Side-chain preferences of a minibinder against ribosomal protein bL9

A tyrosine on one helix of the large ribosomal subunit protein bL9 marks the site considered here, its ring lying beside a glycine, a serine and a lysine. The binder is a helical minibinder of 67 residues. All structures and binding outcomes below are computed, not measured.

Target sequence: MDVILKTDIKGLGYKNDLVTVKSGYGRNYLIPQGFAVLATTSNKRILEENIKQAAHKAEKIKTEAEELAAKIEGIKLEIKAKIGDSGKIFGKVTTLQISDALAEKGVEVDRKKIAISSPVTGAGEYVAEVDLHREVKTEVKFEVVAE

Starting binder sequence: GEELERHLAAFREQFERELENGQPPPTEADVWGFAHRYADDDEEFDRATRELLELWRYLNEEARRRQ

A model of the two together, with the target as the first chain:
Amino acid sequence: MDVILKTDIKGLGYKNDLVTVKSGYGRNYLIPQGFAVLATTSNKRILEENIKQAAHKAEKIKTEAEELAAKIEGIKLEIKAKIGDSGKIFGKVTTLQISDALAEKGVEVDRKKIAISSPVTGAGEYVAEVDLHREVKTEVKFEVVAE
Amino acid sequence: GEELERHLAAFREQFERELENGQPPPTEADVWGFAHRYADDDEEFDRATRELLELWRYLNEEARRRQ
């Protein structure tokens, strides 16, 4: 079945994308949750009108995401963690910690938009991926240090 | 079938790996997305979703007990 996304959905698409999904996915999850609407002729026309009317807003949103990406690329975060005698981390480094650390640097990023690129096993330097916009992806560097 | 069993195993491995790496565990939304990506048709999707949701609930309960 064809649906129009009302929100970004990881692994499927972004808001206002027209996507084909399994019928059970659309009927039993996406539509009831309000995450999508059926791609009827009427809803496609509404989508086209909304995109047309929001063209300047869409460009501004992309530009703001690009500016945010530039700020993030200039930042190196410090994440404190307990390091055991073996040099291994005790506990876990989470996307919430990265989100909070970014907020302390004046950058607001939803933890859902952050993914840690490789396993954090000990002290050292790592990167997290940040998905700010359909066309704007960036990385933030963070160092894991002993408390 | 056997294909579904492989996908269930793959999902379990991903769930465990994300927890080990300090990632938030997969959400219900991730389960629906996983089933959508691997299933070839609506019948396979419906079966896979039912099994994956059950596995996901079990894995979350297990993970909560270890925390």
């Amino acid at each position: 079945m064809d649906v129009i996304l009302k929100t970004d959905i990881k692994g499927l698409g972004y808001k206002n994308d027209l996507v084909t999904v399994k019928s059970g996915y659309g009927r039993n999850y996406l539509i009831p949750q309000g995450f999508a609407v059926l791609a009827t002729t009427s809803n496609k026309r509404i989508l086209e009108e909304n995109i047309k009317q929001a063209a300047h807003k869409a460009e501004k949103i992309k530009t703001e995401a690009e500016e945010l990406a530039a700020k993030i690329e200039g930042i190196k975060l410090e994440i404190k963690a307990k390091i055991g005698d073996s040099g291994k981390i005790f506990g876990k480094v989470t996307t919430l910690q990265i989100s909070d650390a970014l907020a302390e640097k004046g950058v607001e990023v939803d933890r859902k938009k952050i993914a840690i690129s490789s396993p954090v096993t000990g002290a050292g330097e790592y990167v997290a991926e940040v998905d700010l916009h359909r066309e704007v992806k960036t990385e933030v560097k963070f160092e894991v240090v002993a408390e | 079938g056997e294909e579904l069993e492989r996908h269930l195993a793959a999902f379990r491995e991903q769930f465990e790996r994300e927890l080990e790496n300090g990632q938030p565990p997969p959400t219900e939304a991730d389960v629906w997305g996983f089933a959508h990506r691997y299933a070839d048709d609506d019948e396979e999707f419906d079966r896979a979703t039912r099994e994956l949701l059950e596995l996901w609930r079990y894995l979350n309960e297990e993970a909560r007990r270890r925390q």

That tyrosine is the target's Tyr25, and the starting binder meets it with Trp32 and His36 from helix 2 and Phe45 from helix 3. Nearby, binder Asp42 hydrogen-bonds to target Ser23, binder Glu28 rests against target Tyr29, and the binder's backbone at His36 and Ala39 hydrogen-bonds to target Lys22. Every mutation is in the binder, and each candidate is built from, and compared with, the best design so far.

The predicted effect of His36→Asn, Asp41→Glu and Phe45→Ile on binding is strongly detrimental. His36 and Phe45 both lie against target Lys22 and Tyr25 beforehand, whereas loop residue Asp41 only grazes that lysine. The candidate has no reliable bound arrangement, and the loss cannot be assigned to any one mutation.

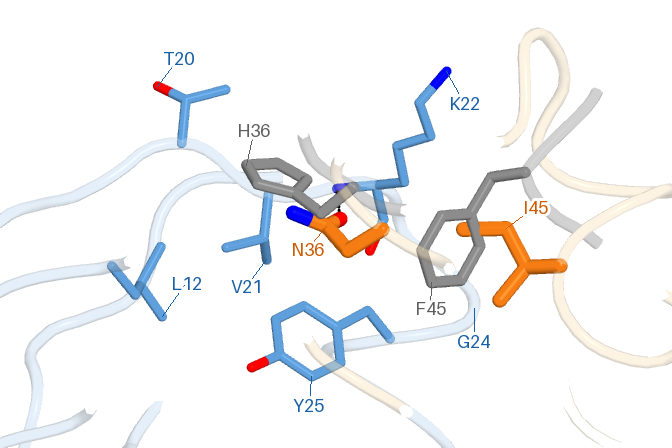
His36→Asn and Phe45→Ile near target Val21, Lys22, Gly24 and Tyr25, with old side chains in gray, new ones in orange and target residues in blue. These views use one predicted model apiece and draw its polar contacts as dashes; the discussion ignores those that don't recur across predictions.

For Leu19→Lys, Asn21→Trp and Arg37→Gln, the predicted outcome is a loss of affinity. None of the original residues touches the target consistently. On helix 1, the new Trp21 reaches target Pro119 and Lys19 brushes target Lys92, while Gln37 stays clear. Repulsion between the two lysines may outweigh the added packing.

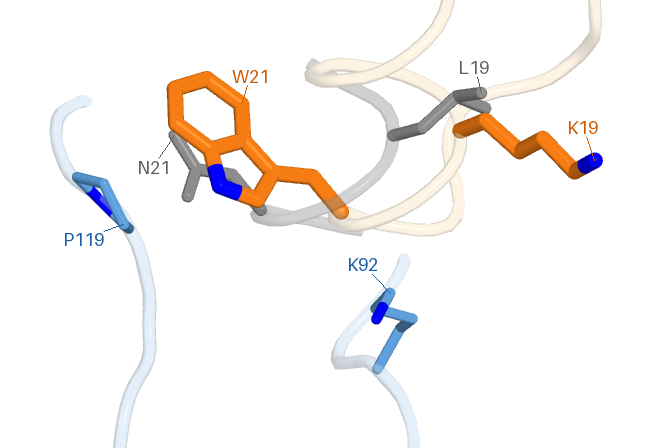
Asn21→Trp and Leu19→Lys with target Lys92 and Pro119.

The modelled interaction between the target and the candidate carrying Leu19→Ile and Asp42→Ser suffers greatly. Leu19 has no lasting contact to lose, but Asp42 hydrogen-bonds to both the backbone and the side chain of target Ser23. A shorter, uncharged serine probably cannot do the same, which may explain why this binder cannot be placed with confidence.

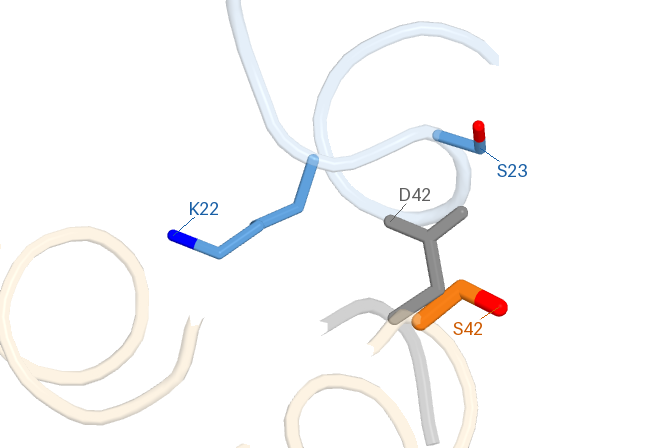
Asp42→Ser, laid onto the earlier design's pose, with target Lys22 and Ser23.

The computed effect of Glu20→Asp, Glu28→Val and Phe45→Tyr on binding is detrimental. Originally Glu20 skims target Lys92, Glu28 meets target Tyr29, and Phe45 covers target Lys22, Gly24 and Tyr25. An added hydroxyl may fit that last patch poorly, but the new pose is too uncertain to tell.

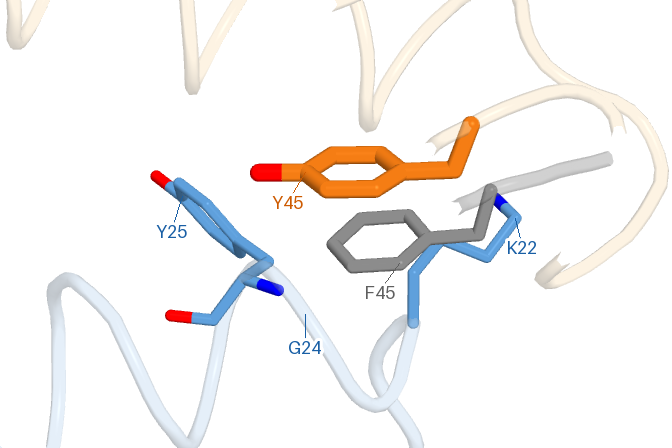
Phe45→Tyr with target Lys22, Gly24 and Tyr25.

For Gln23→Trp and His36→Leu, the prediction is a large loss of affinity. Loop residue Gln23 hardly reaches target Thr95, while His36 sits against target Val21, Lys22 and Tyr25. No dependable pose emerges afterward, possibly because a branched, nonpolar leucine suits this partly polar spot badly.

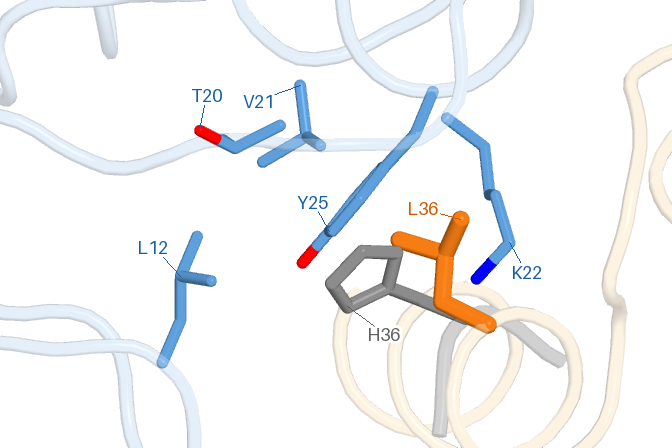
His36→Leu, overlaid on the earlier pose, with target Val21, Lys22 and Tyr25.

The predicted interaction with the candidate bearing Gln23→Tyr, His36→Tyr and Asp46→Ser suffers severely. Gln23 and Asp46 make only glancing contacts, with target Thr95 and Gly24 respectively, so suspicion falls on position 36. Tyrosine may be too large for the histidine's place, although no trustworthy complex is available to confirm this.

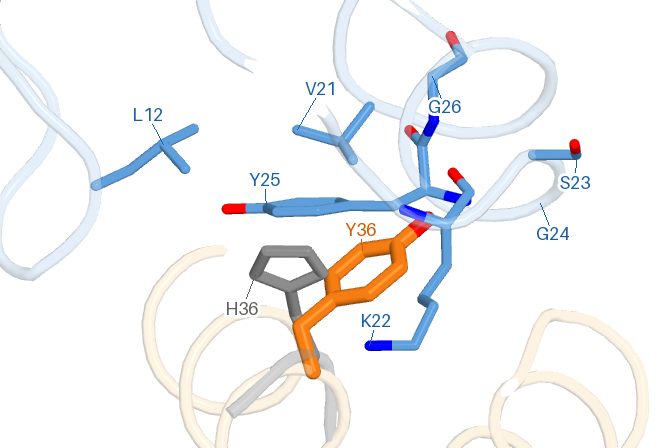
His36→Tyr, overlaid on the earlier pose, with target Leu12 and Val21 through Gly26.

The effect of Gln23→Val and Asp40→Trp on predicted binding is unfavorable. Val23 exchanges a faint contact with target Thr95 for packing against target Gly91 and Lys92. Trp40, despite its size, only skims target Lys22 as the aspartate does, perhaps leaving a hydrophobic ring exposed on the loop.

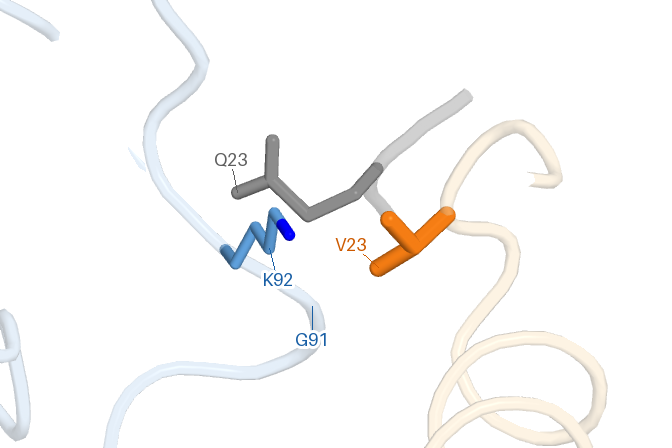
Gln23→Val with target Gly91 and Lys92, the old binder laid onto the new pose.

For Glu20→Asp, Asn21→Lys and Asp40→Pro, the predicted outcome is essentially no change in affinity. Position 20 gives up a marginal contact with target Lys92, Lys21 finds no partner, and Pro40 remains at the fringe of target Lys22. The starting binder is still the best design so far.

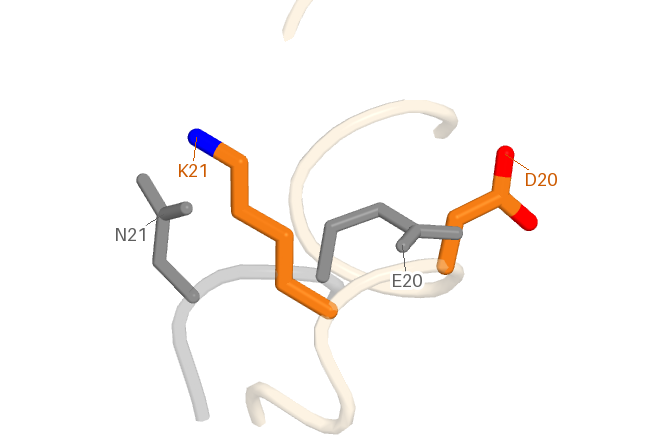
Asn21→Lys and Glu20→Asp, the old binder laid onto the new pose, with no target residue close enough to draw.

The modelled interaction with the candidate carrying Asn21→Leu and His36→Asn benefits. Leu21 brings a previously idle position against target Ser118 and Pro119. Asn36 keeps the packing with target Val21 and Tyr25 and the backbone hydrogen bond to target Lys22, and its amide adds a bond to that lysine's backbone. Binder Gly22 also gains hydrogen bonds to target Thr95 and Arg111. Either mutation could drive the gain, and both are carried forward. Since Asn36 is tolerated here, Phe45→Ile becomes the likelier cause of the first candidate's loss.

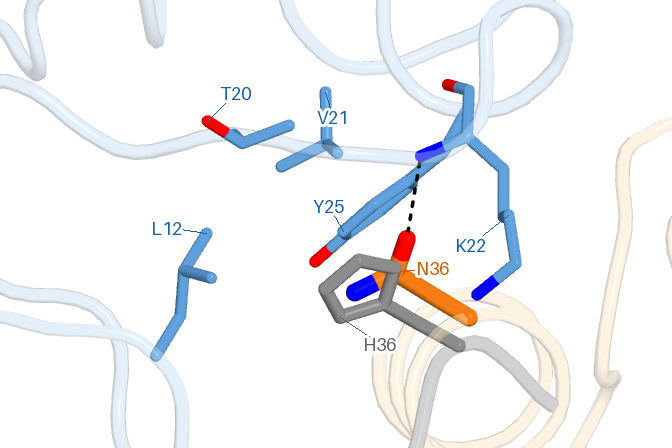
His36→Asn with target Leu12, Thr20, Val21, Lys22 and Tyr25.

The predicted effect of Pro24→Glu and Phe45→His on binding is detrimental. Loop position 24 still leans on target Arg111, and His45 covers the same target residues as phenylalanine. Binder Glu28 regains target Tyr29, but binder Gly22 loses its bond to Arg111. The smaller, more polar ring at position 45 may pack less well.

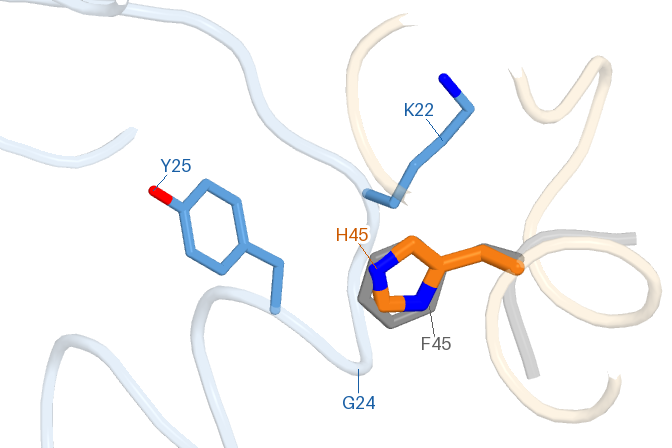
Phe45→His with target Lys22, Gly24 and Tyr25.

For Leu21→Val and Phe45→Thr, the computed outcome is a large loss of affinity. Both mutations put short, β-branched side chains at packing positions, one facing target Ser118 and Pro119 and the other target Gly24 and Tyr25. They plausibly fall short of those surfaces, and the binder finds no convincing placement.

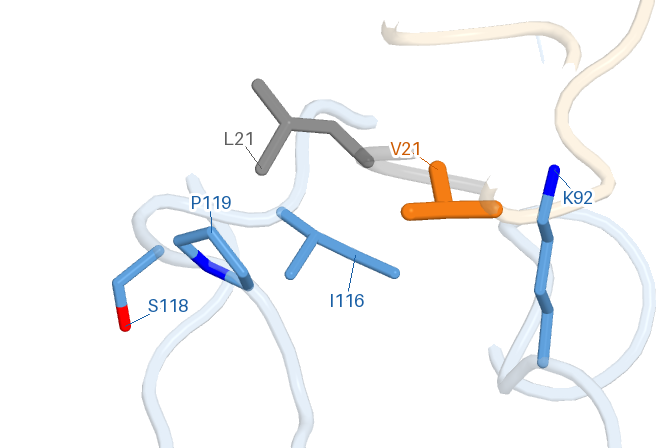
Leu21→Val, overlaid on the earlier pose, with target Lys92, Ile116, Ser118 and Pro119.

The predicted interaction with the candidate bearing Leu21→Phe and Asp42→Ala suffers greatly. Alanine cannot supply the aspartate's hydrogen bonds to target Ser23, and phenylalanine adds bulk where leucine meets target Pro119. The bound geometry is unresolved, as it is in the earlier candidate lacking Asp42.

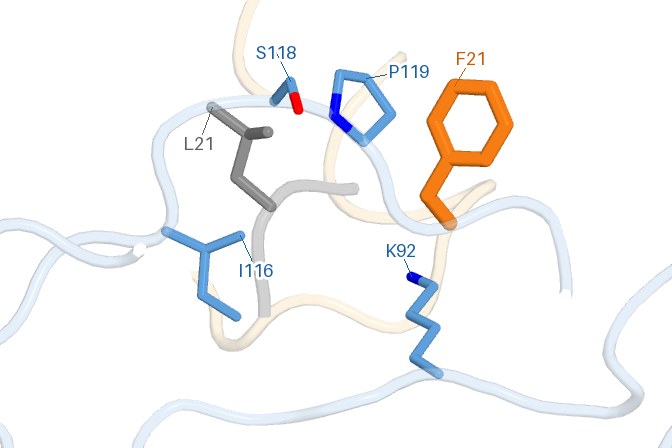
Leu21→Phe, overlaid on the earlier pose, with target Lys92, Ile116, Ser118 and Pro119.

The expected effect of Asp42→Leu and Phe45→Leu on binding is strongly detrimental. Helix 3 loses both the carboxylate that holds target Ser23 and the flat ring over target Gly24 and Tyr25, and no credible pose remains. Hydrophobic character alone appears insufficient for this pair of positions.

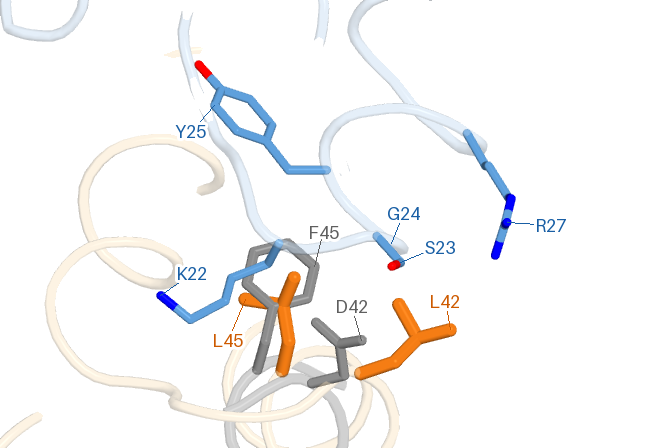
Phe45→Leu and Asp42→Leu, overlaid on the earlier pose, with target Lys22 through Tyr25 and Arg27.

For Leu19→His, Gln23→Trp and Asp40→Gln, the prediction is a loss of affinity. In the best design so far, the Leu19 backbone hydrogen-bonds to target Lys92, and Gln23 to the backbone of target Ile114. His19 and Trp23 offer only packing, against target Lys92 and Ala115, while Gln40 stays peripheral. Binder Pro24 gains contact with target Thr95, but binder Gly22 releases target Arg111. Trading hydrogen bonds for packing seems costly here.

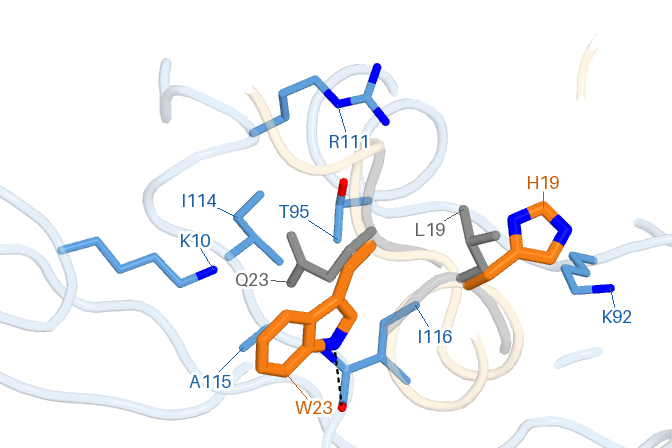
Gln23→Trp and Leu19→His with target residues including Lys92, Thr95, Ile114 and Ala115.

The modelled interaction with the candidate carrying Gln23→Asn, Pro24→Glu and Gly33→Ala benefits. Asn23 moves its hydrogen bond from the backbone of target Ile114 to that of Ile116, and nestles against target Thr95, Ala115 and Ile116. Glu24 replaces packing against target Arg111 with a salt bridge to target Lys112. Ala33 makes only light contact, while binder Asp30 gains a salt bridge to target Lys10. Better charge pairing may outweigh the bonds that binder Gly22 loses to the side chains of target Thr95 and Arg111. All three mutations are carried forward.

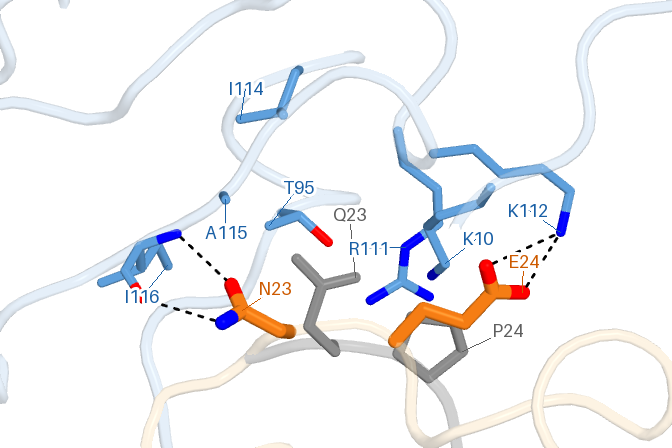
Gln23→Asn and Pro24→Glu with target residues including Thr95, Arg111, Lys112 and Ile116.

The computed effect of Leu21→Phe and Thr27→Tyr on binding is detrimental. Phe21 adds target Ser117 to the leucine's contacts, and loop residue Tyr27 lies against target Lys112, which threonine scarcely reaches. Binder Glu24 switches from Lys112 to target Arg111, and the bridge from binder Asp30 to target Lys10 disappears. The larger rings may disturb the surrounding polar contacts.

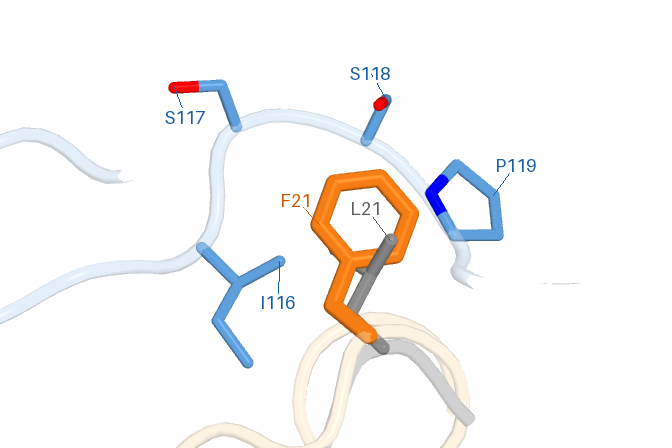
Leu21→Phe with target Ile116, Ser117, Ser118 and Pro119.

For Thr27→Asp and Glu43→Ser, the predicted outcome is no appreciable change in affinity. Asp27 turns a slight contact with target Lys112 into a salt bridge, but binder Glu24 shifts from that lysine to target Arg111, so the charges may largely be swapping partners. Position 43 stays off the interface, and neither mutation is kept.

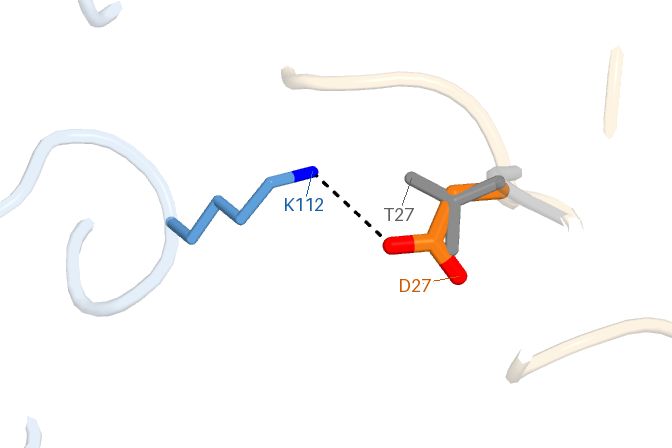
Thr27→Asp with target Lys112.

The predicted interaction with the candidate bearing Thr27→Asp and Phe45→His suffers. Asp27 again pairs with target Lys112, and His45 retains the contacts with target Lys22, Gly24 and Tyr25. Because Asp27 also appears in a neutral candidate and both His45 candidates fare worse, the histidine is the probable liability.

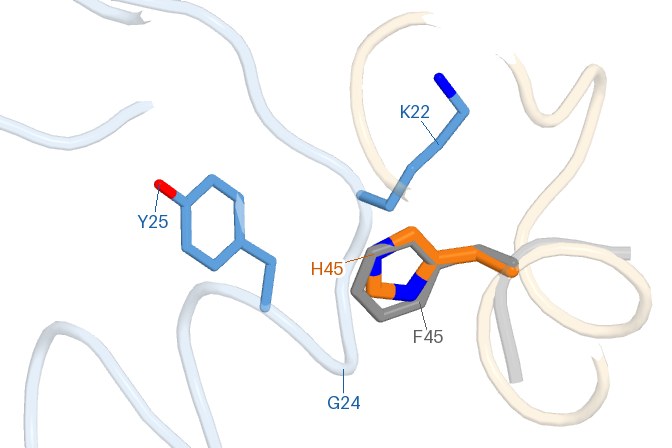
Phe45→His with target Lys22, Gly24 and Tyr25.

The predicted effect of Pro25→Ala and Arg50→Pro on binding is favorable. Neither loop position 25 nor position 50 in helix 3 holds a steady contact before or after, and binder Asn23 loses its packing against target Thr95 and Ala115. The contacts do not explain the gain, and proline ordinarily strains a helix. Both mutations are kept.

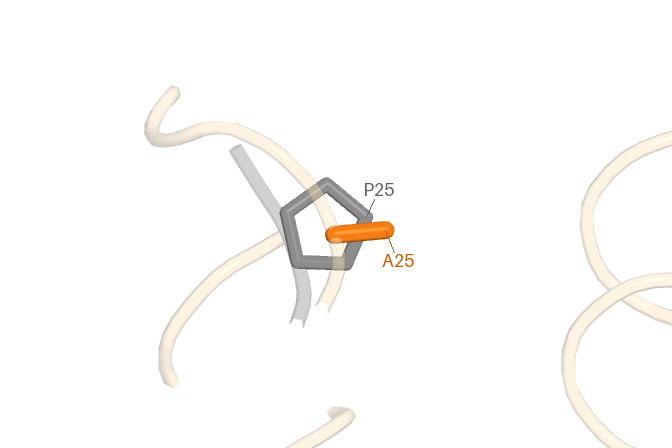
Pro25→Ala, with no target residue close enough to draw.

This candidate is the best overall, combining Asn21→Leu, Gln23→Asn, Pro24→Glu, Pro25→Ala, Gly33→Ala, His36→Asn and Arg50→Pro. It is predicted to bind far better than the starting design, and its interface is modelled with confidence.

Final binder sequence: GEELERHLAAFREQFERELELGNEAPTEADVWAFANRYADDDEEFDRATPELLELWRYLNEEARRRQ

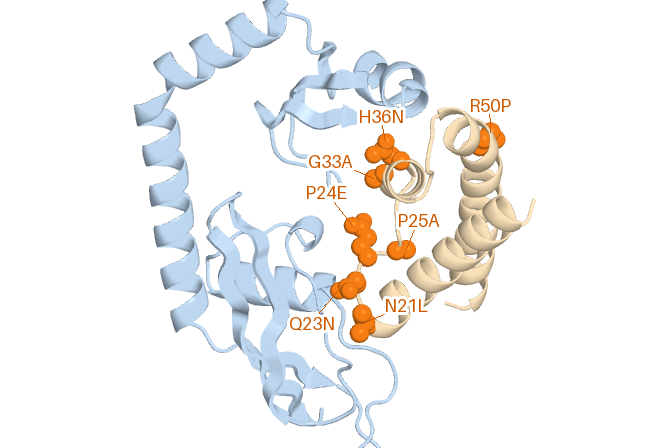
The whole final complex, with the target in pale blue, the binder in pale orange and side chains that differ from the start as orange spheres.

Around target Lys22 to Tyr25, the predictions favor a binder with phenylalanine at position 45, aspartate at 42 to hold target Ser23, and a compact amide at 36 to bond with the target backbone. Binder Trp32, never varied, covers target Tyr25, Asn28 and Tyr29, with support from binder Ala29 and the Ala39 backbone. At the second patch, they favor leucine at 21 against target Ser118 and Pro119, the Gly22 backbone paired with target Thr95, asparagine at 23 for the backbone of target Ile116, and glutamate at 24 beside target Arg111 and Lys112.

Because the mutations come in groups, these individual preferences remain inferences. The predictions weigh against replacing Phe45 or Asp42, against leucine or tyrosine at 36, and against large aromatic side chains at 21 and 23, even where they add contact. Overall, they favor moderately sized side chains that match the target's exposed backbone and positive charges while leaving the aromatic packing around its Tyr25 intact.